# Editing a nanobody against a Janthinobacterium phosphoribosyltransferase

The starting design is a 117-residue nanobody that sits against a phosphoribosyltransferase from an unclassified Janthinobacterium, mainly on two loops and the end of a nearby helix. All structures and binding outcomes here are computed, not measured.

Target sequence: MQRLFKNRFHAGHLLARRLVAYAAHPDVLVLALPRGGVPVAYMVARELDAALDILMVRKLGQPSQPEYALGAVSGNEICFLRRDKIKSSGTDMATVHAMIDREKAELSRREILYRADRPALPLHHKIVILVDDGVATGSSMYMAIRSARSMKPAKIIVATPVAPRASRKVLARIADEVACLHSPLSFISVGEWYEDFRQVSDTAVMHLLERRWTQLTQAEGARHSGVRVFPCRQ

Starting nanobody: QLQLVESGGGLVQAGGSLRLSCTASGSSELMGWFRQGPGKEREFVASIRRSDPLTYYVDSVKGRFTISRDNAKNTLYLQMNSLKSEDTAVYYCAARTASAGTYSGHWGKGTRVTVSS

Predicted complex (target, then binder):
């Protein structure tokens, strides 16, 4: 019924219009939360003429209370521990360290899958726009904001097509700006706001990232050439 | 390295006009004007795309300011009409370019506009 977006690319186009104040801004970096955030962020980055990268965050789950994370790990070896939750859960530090090691390994595997040999773009002094296709509880985006903040950006903006008002309020307390196209009071799932919300594949993520990097290279140096330049896959 | 040089600022009475220019040492797909008023953060004013010359403006300048570009001269313009005291600021040209596998942004040094009442 409330289908505001045809698909994630359409939502990204509309979201970019909300962010026009950042168009051509030299210090803007768009960070996607994979996987669903990537098509949205691709459109935002393309329309703002900004760089695109990903930010992955993995929660440290509690064995007895999986809905209460003990912390998170993210790219660039960043780890957050919630000492109050660790103490109240009774989880010993040997178990916490094992959880950290497991989640870092999985994060590293996924980073290689999506990024291959490209280094992560630095966030220091950047205006960072964190993008997801929607925010439900806000838990993943909350941890992404904390991860990005630790890398000392100048500003953190959360941008999403849809988030319930409760989650939007939580994010507004810790981000510098929240750009949200729709903030319903009644919210069941992100997908109900999309006509097409099919799962985004790993291949689609890899393709969109590569396409954006190629566009940036071609826009600067090869705009007159009709010759395609393909990376050689050895 | 992309270099951006602004000119055309000055002192003008409210209701008057100025035309700002920014000469770039190379081309960029999207170029823009930003401004920083006294005691304020730098804010977006307008941007223009090279290929299909879509323009974007901040609401406070719509109908008064016109952004344009001359791609042959790599020059960006901002025609400012019906100037108000709140338009007083240092105006900066901005663009991004890819270089050596990185995508970097560039600011000009700015040109001062003062609107007197």
């Amino acid at each position: 019924m409330q289908r505001l977006f045809k698909n994630r690319f359409h939502a990204g186009h509309l979201l970019a219009r909300r962010l026009v104040a950042y168009a051509a801004h030299p210090d803007v970096l768009v960070l996607a939360l994979p996987r669903g955030g990537v098509p949205v962020a691709y459109m935002v980055a393309r329309e703002l003429d900004a760089a695109l990268d990903i930010l992955m965050v993995r929660k440290l789950g509690q064995p007895s209370q999986p809905e209460y994370a003990l912390g998170a790990v993210s790219g660039n070896e960043i780890c957050f521990l919630r000492r109050d939750k660790i103490k109240s859960s009774g989880t010993d530090m040997a178990t916490v360290h094992a959880m950290i090691d497991r989640e870092k390994a999985e994060l590293s595997r996924r980073e290689i899958l999506y990024r291959a040999d490209r280094p992560a773009l630095p966030l220091h002094h950047k205006i960072v726009i964190l993008v997801d296709d929607g925010v439900a509880t806000g838990s993943s985006m909350y941890m992404a904001i904390r991860s990005a903040r630790s890398m000392k950006p100048a500003k953190i903006i959360v941008a999403t097509p849809v988030a319930p008002r409760a989650s939007r309020k939580v994010l507004a307390r810790i981000a510098d700006e929240v750009a949200c196209l729709h903030s319903p009071l009644s919210f069941i799932s992100v997908g109900e706001w999309y006509e097409d919300f099919r799962q985004v594949s790993d291949t689609a993520v890899m393709h969109l990232l590569e396409r954006r990097w190629t566009q940036l290279t071609q826009a600067e140096g090869a705009r007159h050439s009709g010759v395609r330049v393909f990376p050689c896959r050895q | 390295q992309l270099q951006l040089v602004e000119s055309g600022g000055g002192l003008v009475q409210a209701g008057g006009s100025l035309r700002l220019s920014c000469t770039a040492s190379g081309s960029s797909e999207l170029m823009g004007w930003f401004r920083q008023g006294p005691g304020k953060e730098r804010e977006f004013v307008a941007s223009i795309r090279r290929s299909d010359p879509l323009t974007y403006y901040v609401d406070s300048v719509k109908g008064r300011f016109t952004i344009s570009r001359d791609n042959a001269k790599n020059t960006l313009y901002l025609q400012m009409n019906s100037l108000k005291s709140e338009d007083t600021a240092v105006y900066y040209c901005a663009a991004r370019t890819a270089s050596a596998g990185t995508y970097s942004g560039h600011w000009g040094k700015g040109t001062r506009v003062t609107v007197s009442s």

Residues are numbered sequentially along each chain, not by an antibody scheme.

The target's loop from Val20 to Asp27 offers a largely nonpolar surface. The nanobody rests Tyr56 on Val20, Phe44 on Val20 and Ala21, Phe34 on Ala24 and His25, and Ala94 on Pro26. Its Trp107 covers His25 and Pro26 and hydrogen-bonds to Asp27, while its Leu30 lies between Ala23 and Ala24 on one side and Leu48 and Asp49 on the other.

Nanobody Arg49 and Arg96 hydrogen-bond to the target's backbone, and Tyr103 to the target's Asp49. Farther along, the nanobody's Ala98 meets the target's Glu220. This design is the first baseline, and each round edits the best design so far.

## Round 1: arginine 96 to aspartate

With arginine 96 changed to aspartate, the nanobody is expected to be a far weaker binder. Arg96 hydrogen-bonds to the target's backbone at His25, Pro26 and Asp49, whereas the variant cannot be placed reliably on the target. Aspartate is short and negative and cannot donate hydrogen bonds to backbone carbonyls, which probably explains the loss. Arg96 stays.

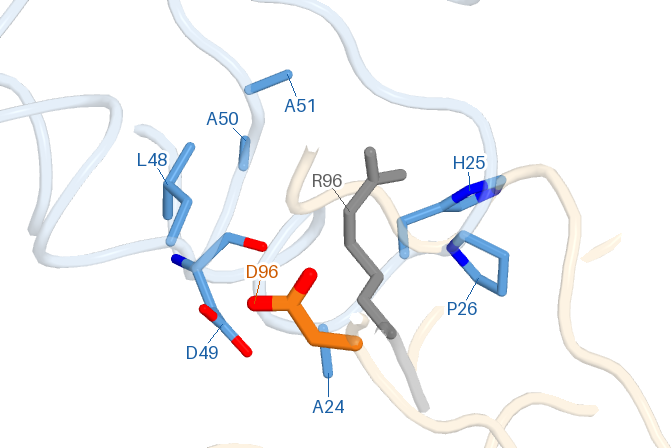
Arginine 96 to aspartate, laid onto the baseline pose, with the old side chain gray, the new one orange and target residues including His25, Pro26 and Asp49 blue. Here and below, any dashes link polar atoms that lie close in one sampled model; the discussion ignores those that don't recur across predictions.

## Round 2: alanine 95 to tyrosine

Changing alanine 95 to tyrosine makes the modelled interaction much weaker. Ala95 only grazes the target's Ala24 and Pro26, and with tyrosine no dependable binding position emerges. Such marginal contacts do not explain so large a drop. The baseline is unchanged.

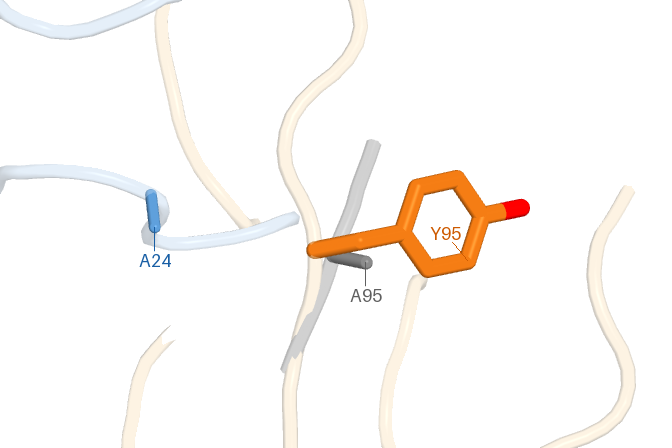
Alanine 95 to tyrosine, laid onto the baseline pose beside the target's Ala24.

## Round 3: proline 53 to glycine and leucine 54 to serine

Proline 53 to glycine and leucine 54 to serine together give what is expected to be a much stronger binder. Neither position keeps a contact with the target, before or after. Elsewhere, nanobody Arg49 gains a salt bridge to the target's Glu47, while nanobody Phe44 comes off Val20.

Trading rigid proline and greasy leucine for smaller residues may let the loop settle in a way that helps Arg49, though the effects of the two edits cannot be separated. Both enter the baseline.

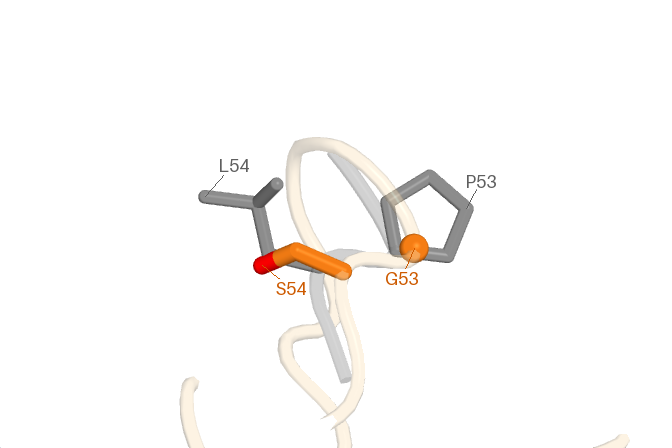
Proline 53 to glycine and leucine 54 to serine, with no target residue near enough to draw.

## Round 4: tyrosine 56 to histidine

The edit of tyrosine 56 to histidine makes the modelled interaction stronger. Both rings lie against the target's Val20, so the contacts offer no clear reason. A smaller, more polar ring may simply suit this spot while still covering the valine. His56 is carried forward.

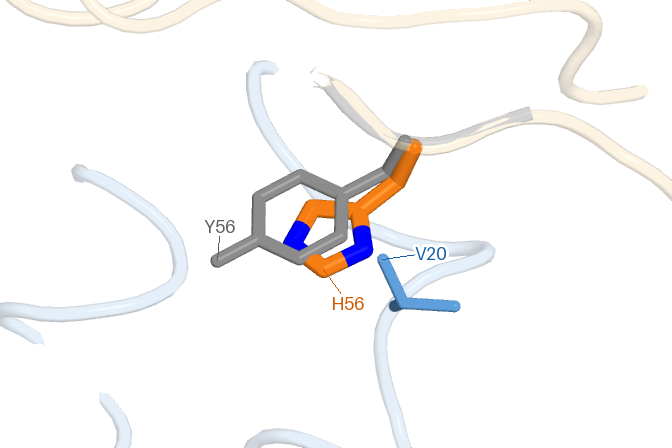
Tyrosine 56 to histidine, next to the target's Val20.

## Round 5: glycine 101 to aspartate

When glycine 101 becomes aspartate, the modelled interaction gets far weaker. Gly101 has no lasting contact with the target, and aspartate only brushes the target's Arg228, without forming a salt bridge. The cost may lie within the nanobody: glycine allows backbone shapes that other residues resist, and this loop also carries Arg96 and Tyr103. The edit is dropped.

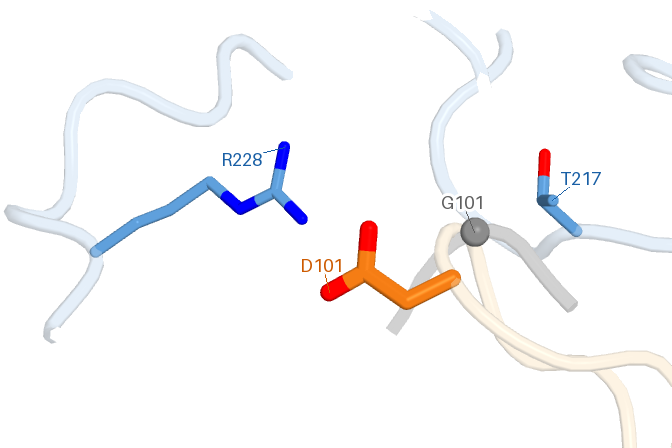
Glycine 101 to aspartate, with the target's Thr217 and Arg228.

## Round 6: glutamate 29 to serine and leucine 30 to arginine

A variant combining glutamate 29 to serine with leucine 30 to arginine is expected to be a weaker binder. Position 29 skims the target's Asp49 either way. Arg30 keeps leucine's contact with the target's Ala23 and Ala24 but leaves Leu48, instead forming a salt bridge to Asp49 and a hydrogen bond to the Glu47 backbone.

Meanwhile, nanobody Arg49 abandons Glu47 for the target's Asp49 and the Arg46 backbone. The new polar contacts seem not to repay what is displaced, although either edit could contribute. Neither is kept.

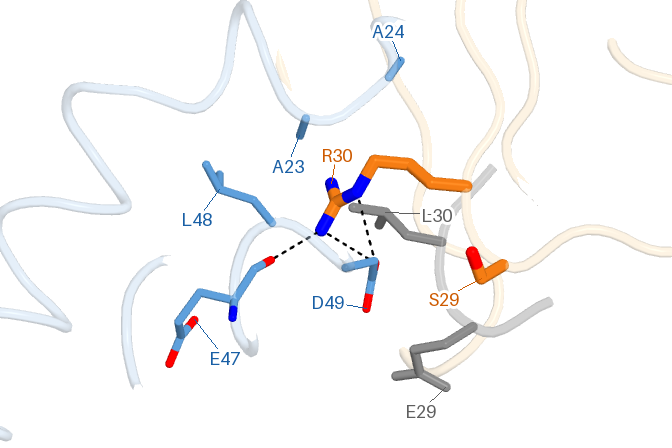
Glutamate 29 to serine and leucine 30 to arginine, with the target's Ala23, Ala24, Glu47, Leu48 and Asp49.

## Round 7: leucine 30 to glutamate

Leucine 30 to glutamate leaves the modelled interaction much weaker. Leu30 nestles among the target's Ala23, Ala24, Leu48 and Asp49, with a backbone hydrogen bond to Asp49, while the variant finds no convincing pose. Glutamate would put a negative charge on a mostly nonpolar patch and beside an aspartate, both likely penalties. Leucine remains.

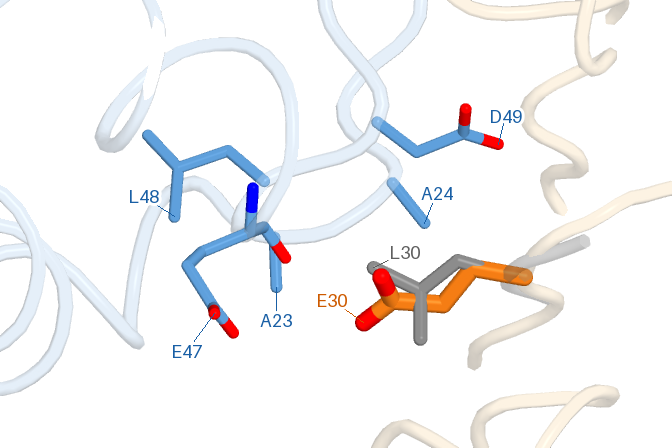
Leucine 30 to glutamate, laid onto the baseline pose among the target's Ala23, Ala24, Glu47, Leu48 and Asp49.

## Round 8: leucine 30 to methionine and alanine 94 to methionine

With leucine 30 and alanine 94 both changed to methionine, the design is expected to be a far weaker binder. Met94 still rests on the target's Pro26, but Met30 loses leucine's packing and makes only glancing contact with Asp49. The pose shifts, and nanobody Arg49 leaves Glu47, joining Arg96 in salt bridges to the target's Asp49.

Both new side chains are nonpolar, which suggests a problem of shape or length at one or both positions. The baseline stands.

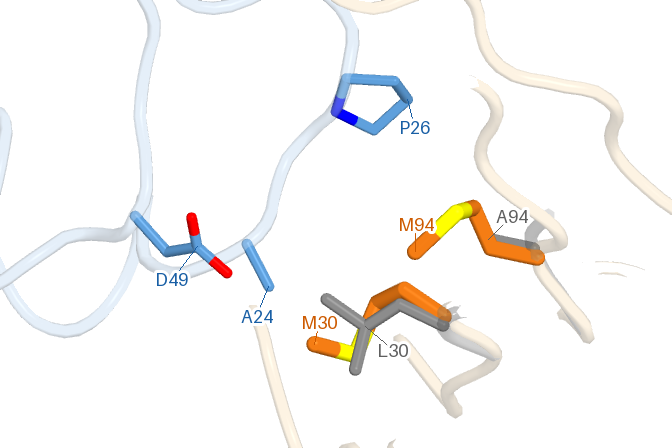
Leucine 30 to methionine and alanine 94 to methionine, with the old binder laid onto the new pose near the target's Ala24, Pro26 and Asp49.

## Round 9: arginine 50 to serine and arginine 96 to tyrosine

After arginine 50 to serine and arginine 96 to tyrosine, the modelled interaction gets much weaker. The variant has no trustworthy pose. In the baseline, Arg50 makes no regular contact, but Arg96 hydrogen-bonds to the target's backbone at His25, Pro26, Val28 and Asp49. Tyrosine's lone hydroxyl could hardly replace that network, making position 96 the likelier cause, in line with round 1. Both arginines stay.

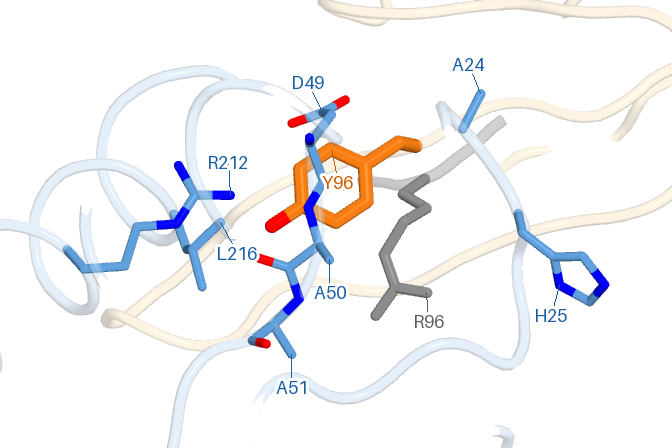
Arginine 96 to tyrosine, laid onto the baseline pose with target residues including His25, Asp49 and Ala50.

## Round 10: alanine 98 to asparagine

Changing alanine 98 to asparagine is expected to produce a stronger binder. In the baseline, Ala98 leans on the target's Leu216, while Asn98 only lightly touches Gln218, Ala219 and Glu220. The pose shifts, and nanobody Tyr103 gains a backbone-to-backbone hydrogen bond with Leu216. Nanobody Arg96 lets go of the target's His25 and Pro26 and settles against Asp49.

An amide plausibly suits this polar stretch, but the benefit may come more from the adjusted seating than from asparagine's own contacts. Asn98 joins the baseline.

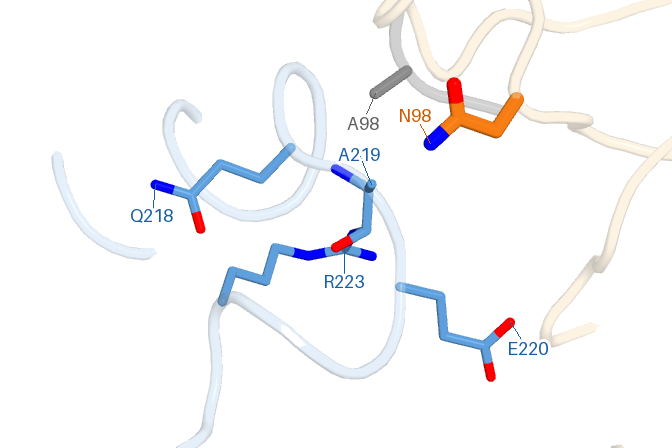
Alanine 98 to asparagine, with the old binder laid onto the new pose beside the target's Gln218, Ala219, Glu220 and Arg223.

## Round 11: serine 28 to threonine and histidine 56 to tyrosine

Pairing serine 28 to threonine with histidine 56 to tyrosine makes the modelled interaction far weaker. Ser28 just reaches the target's Asp49 and His56 covers Val20, while the variant's placement is uncertain. Round 4 favors histidine, yet earlier designs hold a pose with Tyr56, so threonine's extra methyl group may add to the damage. Both edits are set aside.

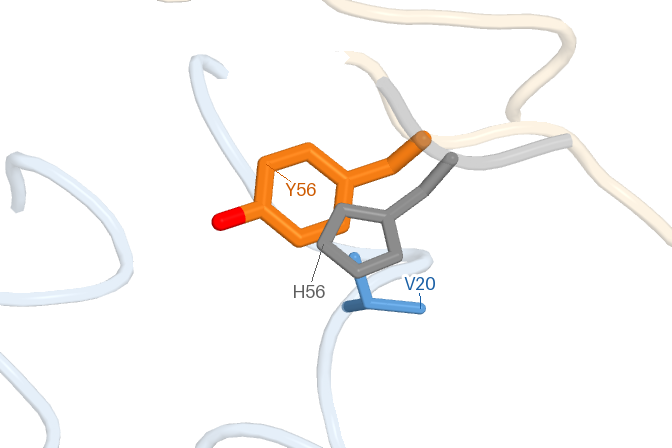
Histidine 56 to tyrosine, beside the target's Val20.

## Round 12: leucine 30 to arginine

Made alone on the current baseline, leucine 30 to arginine is expected to give a much weaker binder. Arg30 again gives up the target's Leu48, forms a salt bridge to Asp49 and bonds to the Glu47 backbone. The pose shifts, nanobody Arg49 loses its salt bridge to Glu47, and nanobody Glu29 moves close to the similarly charged Asp49.

As in round 6, an attractive new charge pair apparently disturbs more than it adds. Leu30 is retained.

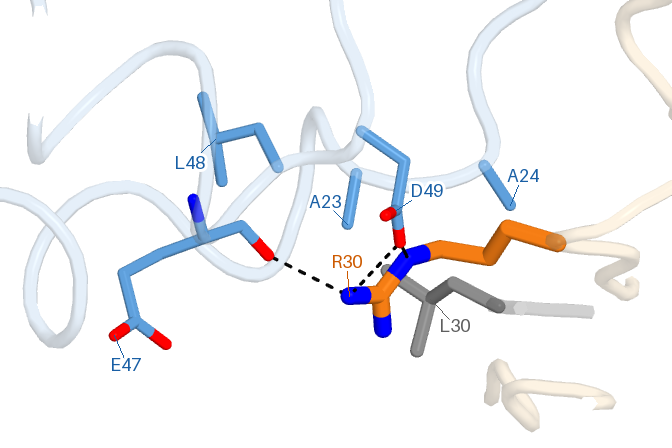
Leucine 30 to arginine, among the target's Ala23, Ala24, Glu47, Leu48 and Asp49.

## Round 13: arginine 50 to tyrosine and tyrosine 103 to glycine

Arginine 50 to tyrosine comes with tyrosine 103 to glycine, and the modelled interaction gets far weaker. No reliable pose remains. Arg50 has no stable partner on the target, whereas Tyr103 spans the target's Asp49 and Leu216, packing against and hydrogen-bonding to both. Removing that ring is the more probable cause, though this pair does not isolate it. Neither edit goes forward.

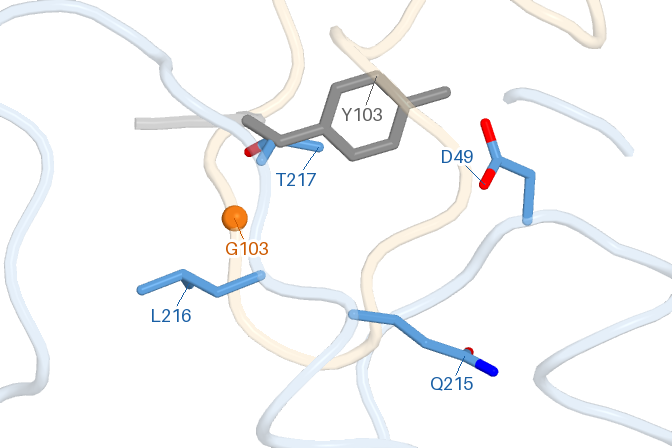
Tyrosine 103 to glycine, with the target's Asp49, Gln215, Leu216 and Thr217.

## Round 14: arginine 50 to asparagine and alanine 94 to tyrosine

With arginine 50 to asparagine and alanine 94 to tyrosine, the modelled interaction stays about as strong. The pose, however, is different. Position 50 still has no consistent contact, but where Ala94 meets the target's Pro26, Tyr94 lies against Met206 and hydrogen-bonds to Glu210. This looks like an alternative way of sitting on the target, so it does not show that tyrosine fits the original site. The baseline is kept.

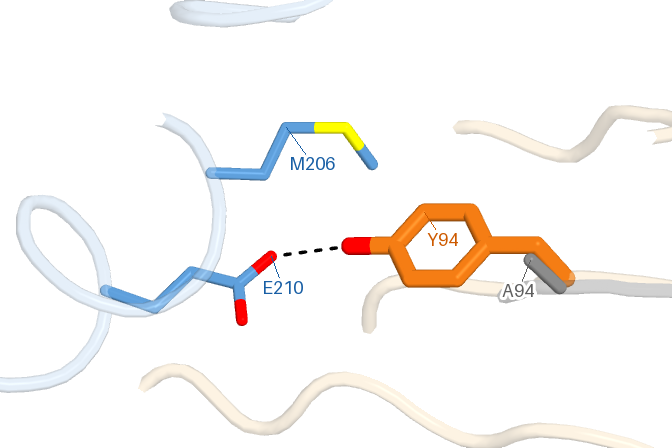
Alanine 94 to tyrosine, with the old binder laid onto the new pose near the target's Met206 and Glu210.

## Round 15: serine 28 to glutamine

Serine 28 to glutamine yields what is expected to be a much weaker binder. Serine's faint contact with the target's Asp49 disappears and the pose shifts. Nanobody Arg96 no longer lies against Asp49, and Tyr103 loses its backbone bond to the target's Leu216, undoing contacts gained in round 10. New packing on the target's Ala24 and Ala51 apparently does not compensate.

Together with round 11, this suggests that a small residue here helps preserve the seating. Ser28 stays.

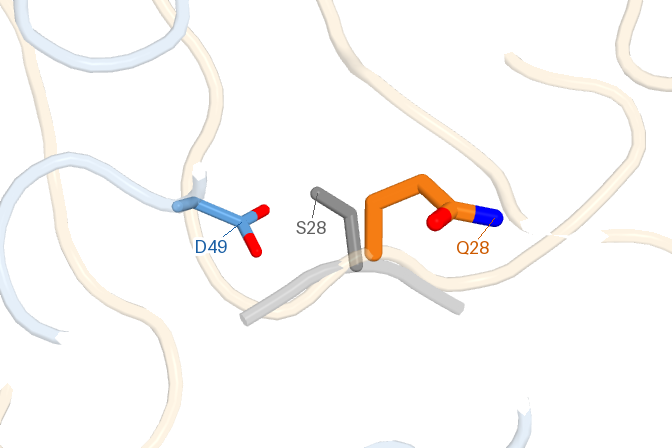
Serine 28 to glutamine, with the target's Asp49.

## Round 16: alanine 95 to phenylalanine

Changing alanine 95 to phenylalanine leaves the modelled interaction essentially unchanged. Alanine grazes the target's Ala24, and phenylalanine adds only a light touch on Pro26. Bulk alone therefore seems not to explain round 2, where tyrosine's hydroxyl or the different baseline may be responsible. The baseline keeps Ala95.

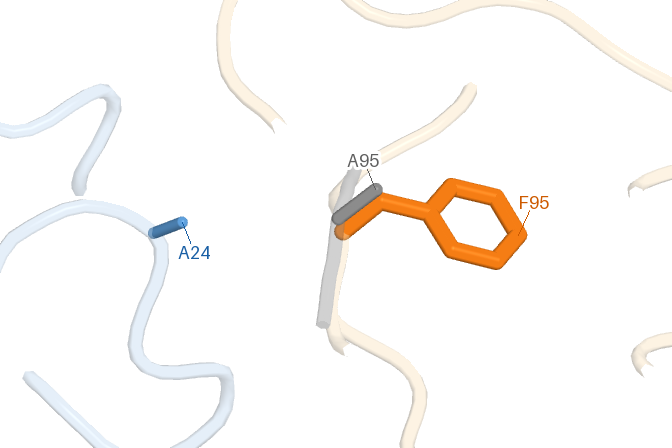
Alanine 95 to phenylalanine, near the target's Ala24.

## The best design

The best of the series is the round 10 design, which carries proline 53 to glycine, leucine 54 to serine, tyrosine 56 to histidine and alanine 98 to asparagine. It is expected to be a far stronger binder than the start, and its interface is predicted with confidence.

Final nanobody: QLQLVESGGGLVQAGGSLRLSCTASGSSELMGWFRQGPGKEREFVASIRRSDGSTHYVDSVKGRFTISRDNAKNTLYLQMNSLKSEDTAVYYCAARTNSAGTYSGHWGKGTRVTVSS

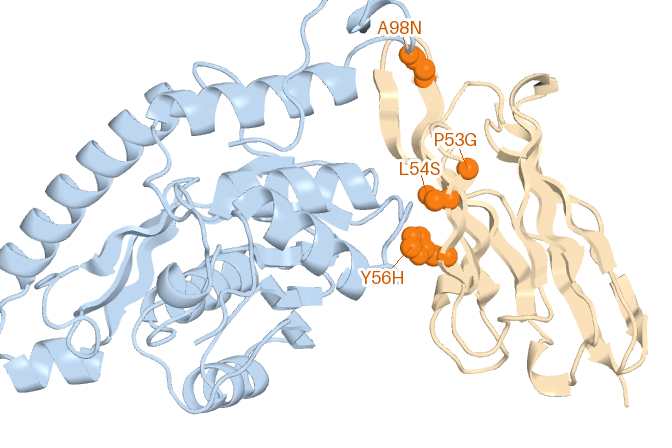
The whole final complex, with the target pale blue, the nanobody pale orange and the side chains that differ from the start as orange spheres.

## What this target wants from a binder

The predictions favor leucine at nanobody position 30, fitted against the target's Ala23, Ala24, Leu48 and Asp49. Around it, they favor arginine at 49 to pair with the target's Glu47, arginine at 96 to bond to the Asp49 backbone, and probably tyrosine at 103 to link Asp49 with Leu216. The nanobody's Phe34, Phe44, Ala94 and Trp107 cover the target's loop from Ala21 to Asp27, though none is varied alone.

At the nanobody's supporting positions, the predictions prefer histidine at 56, asparagine at 98, serine at 28, glycine at 101, and the glycine and serine pair at 53 and 54. Several of these hardly meet the target, so their influence probably runs through loop shape and seating.

The predictions argue against either charge at position 30, aspartate at 96 or 101, larger side chains at 28 and tyrosine at 95. They also disfavor variants that gain a salt bridge to the target's Asp49 while giving up the packing on Leu48 and the salt bridge to Glu47.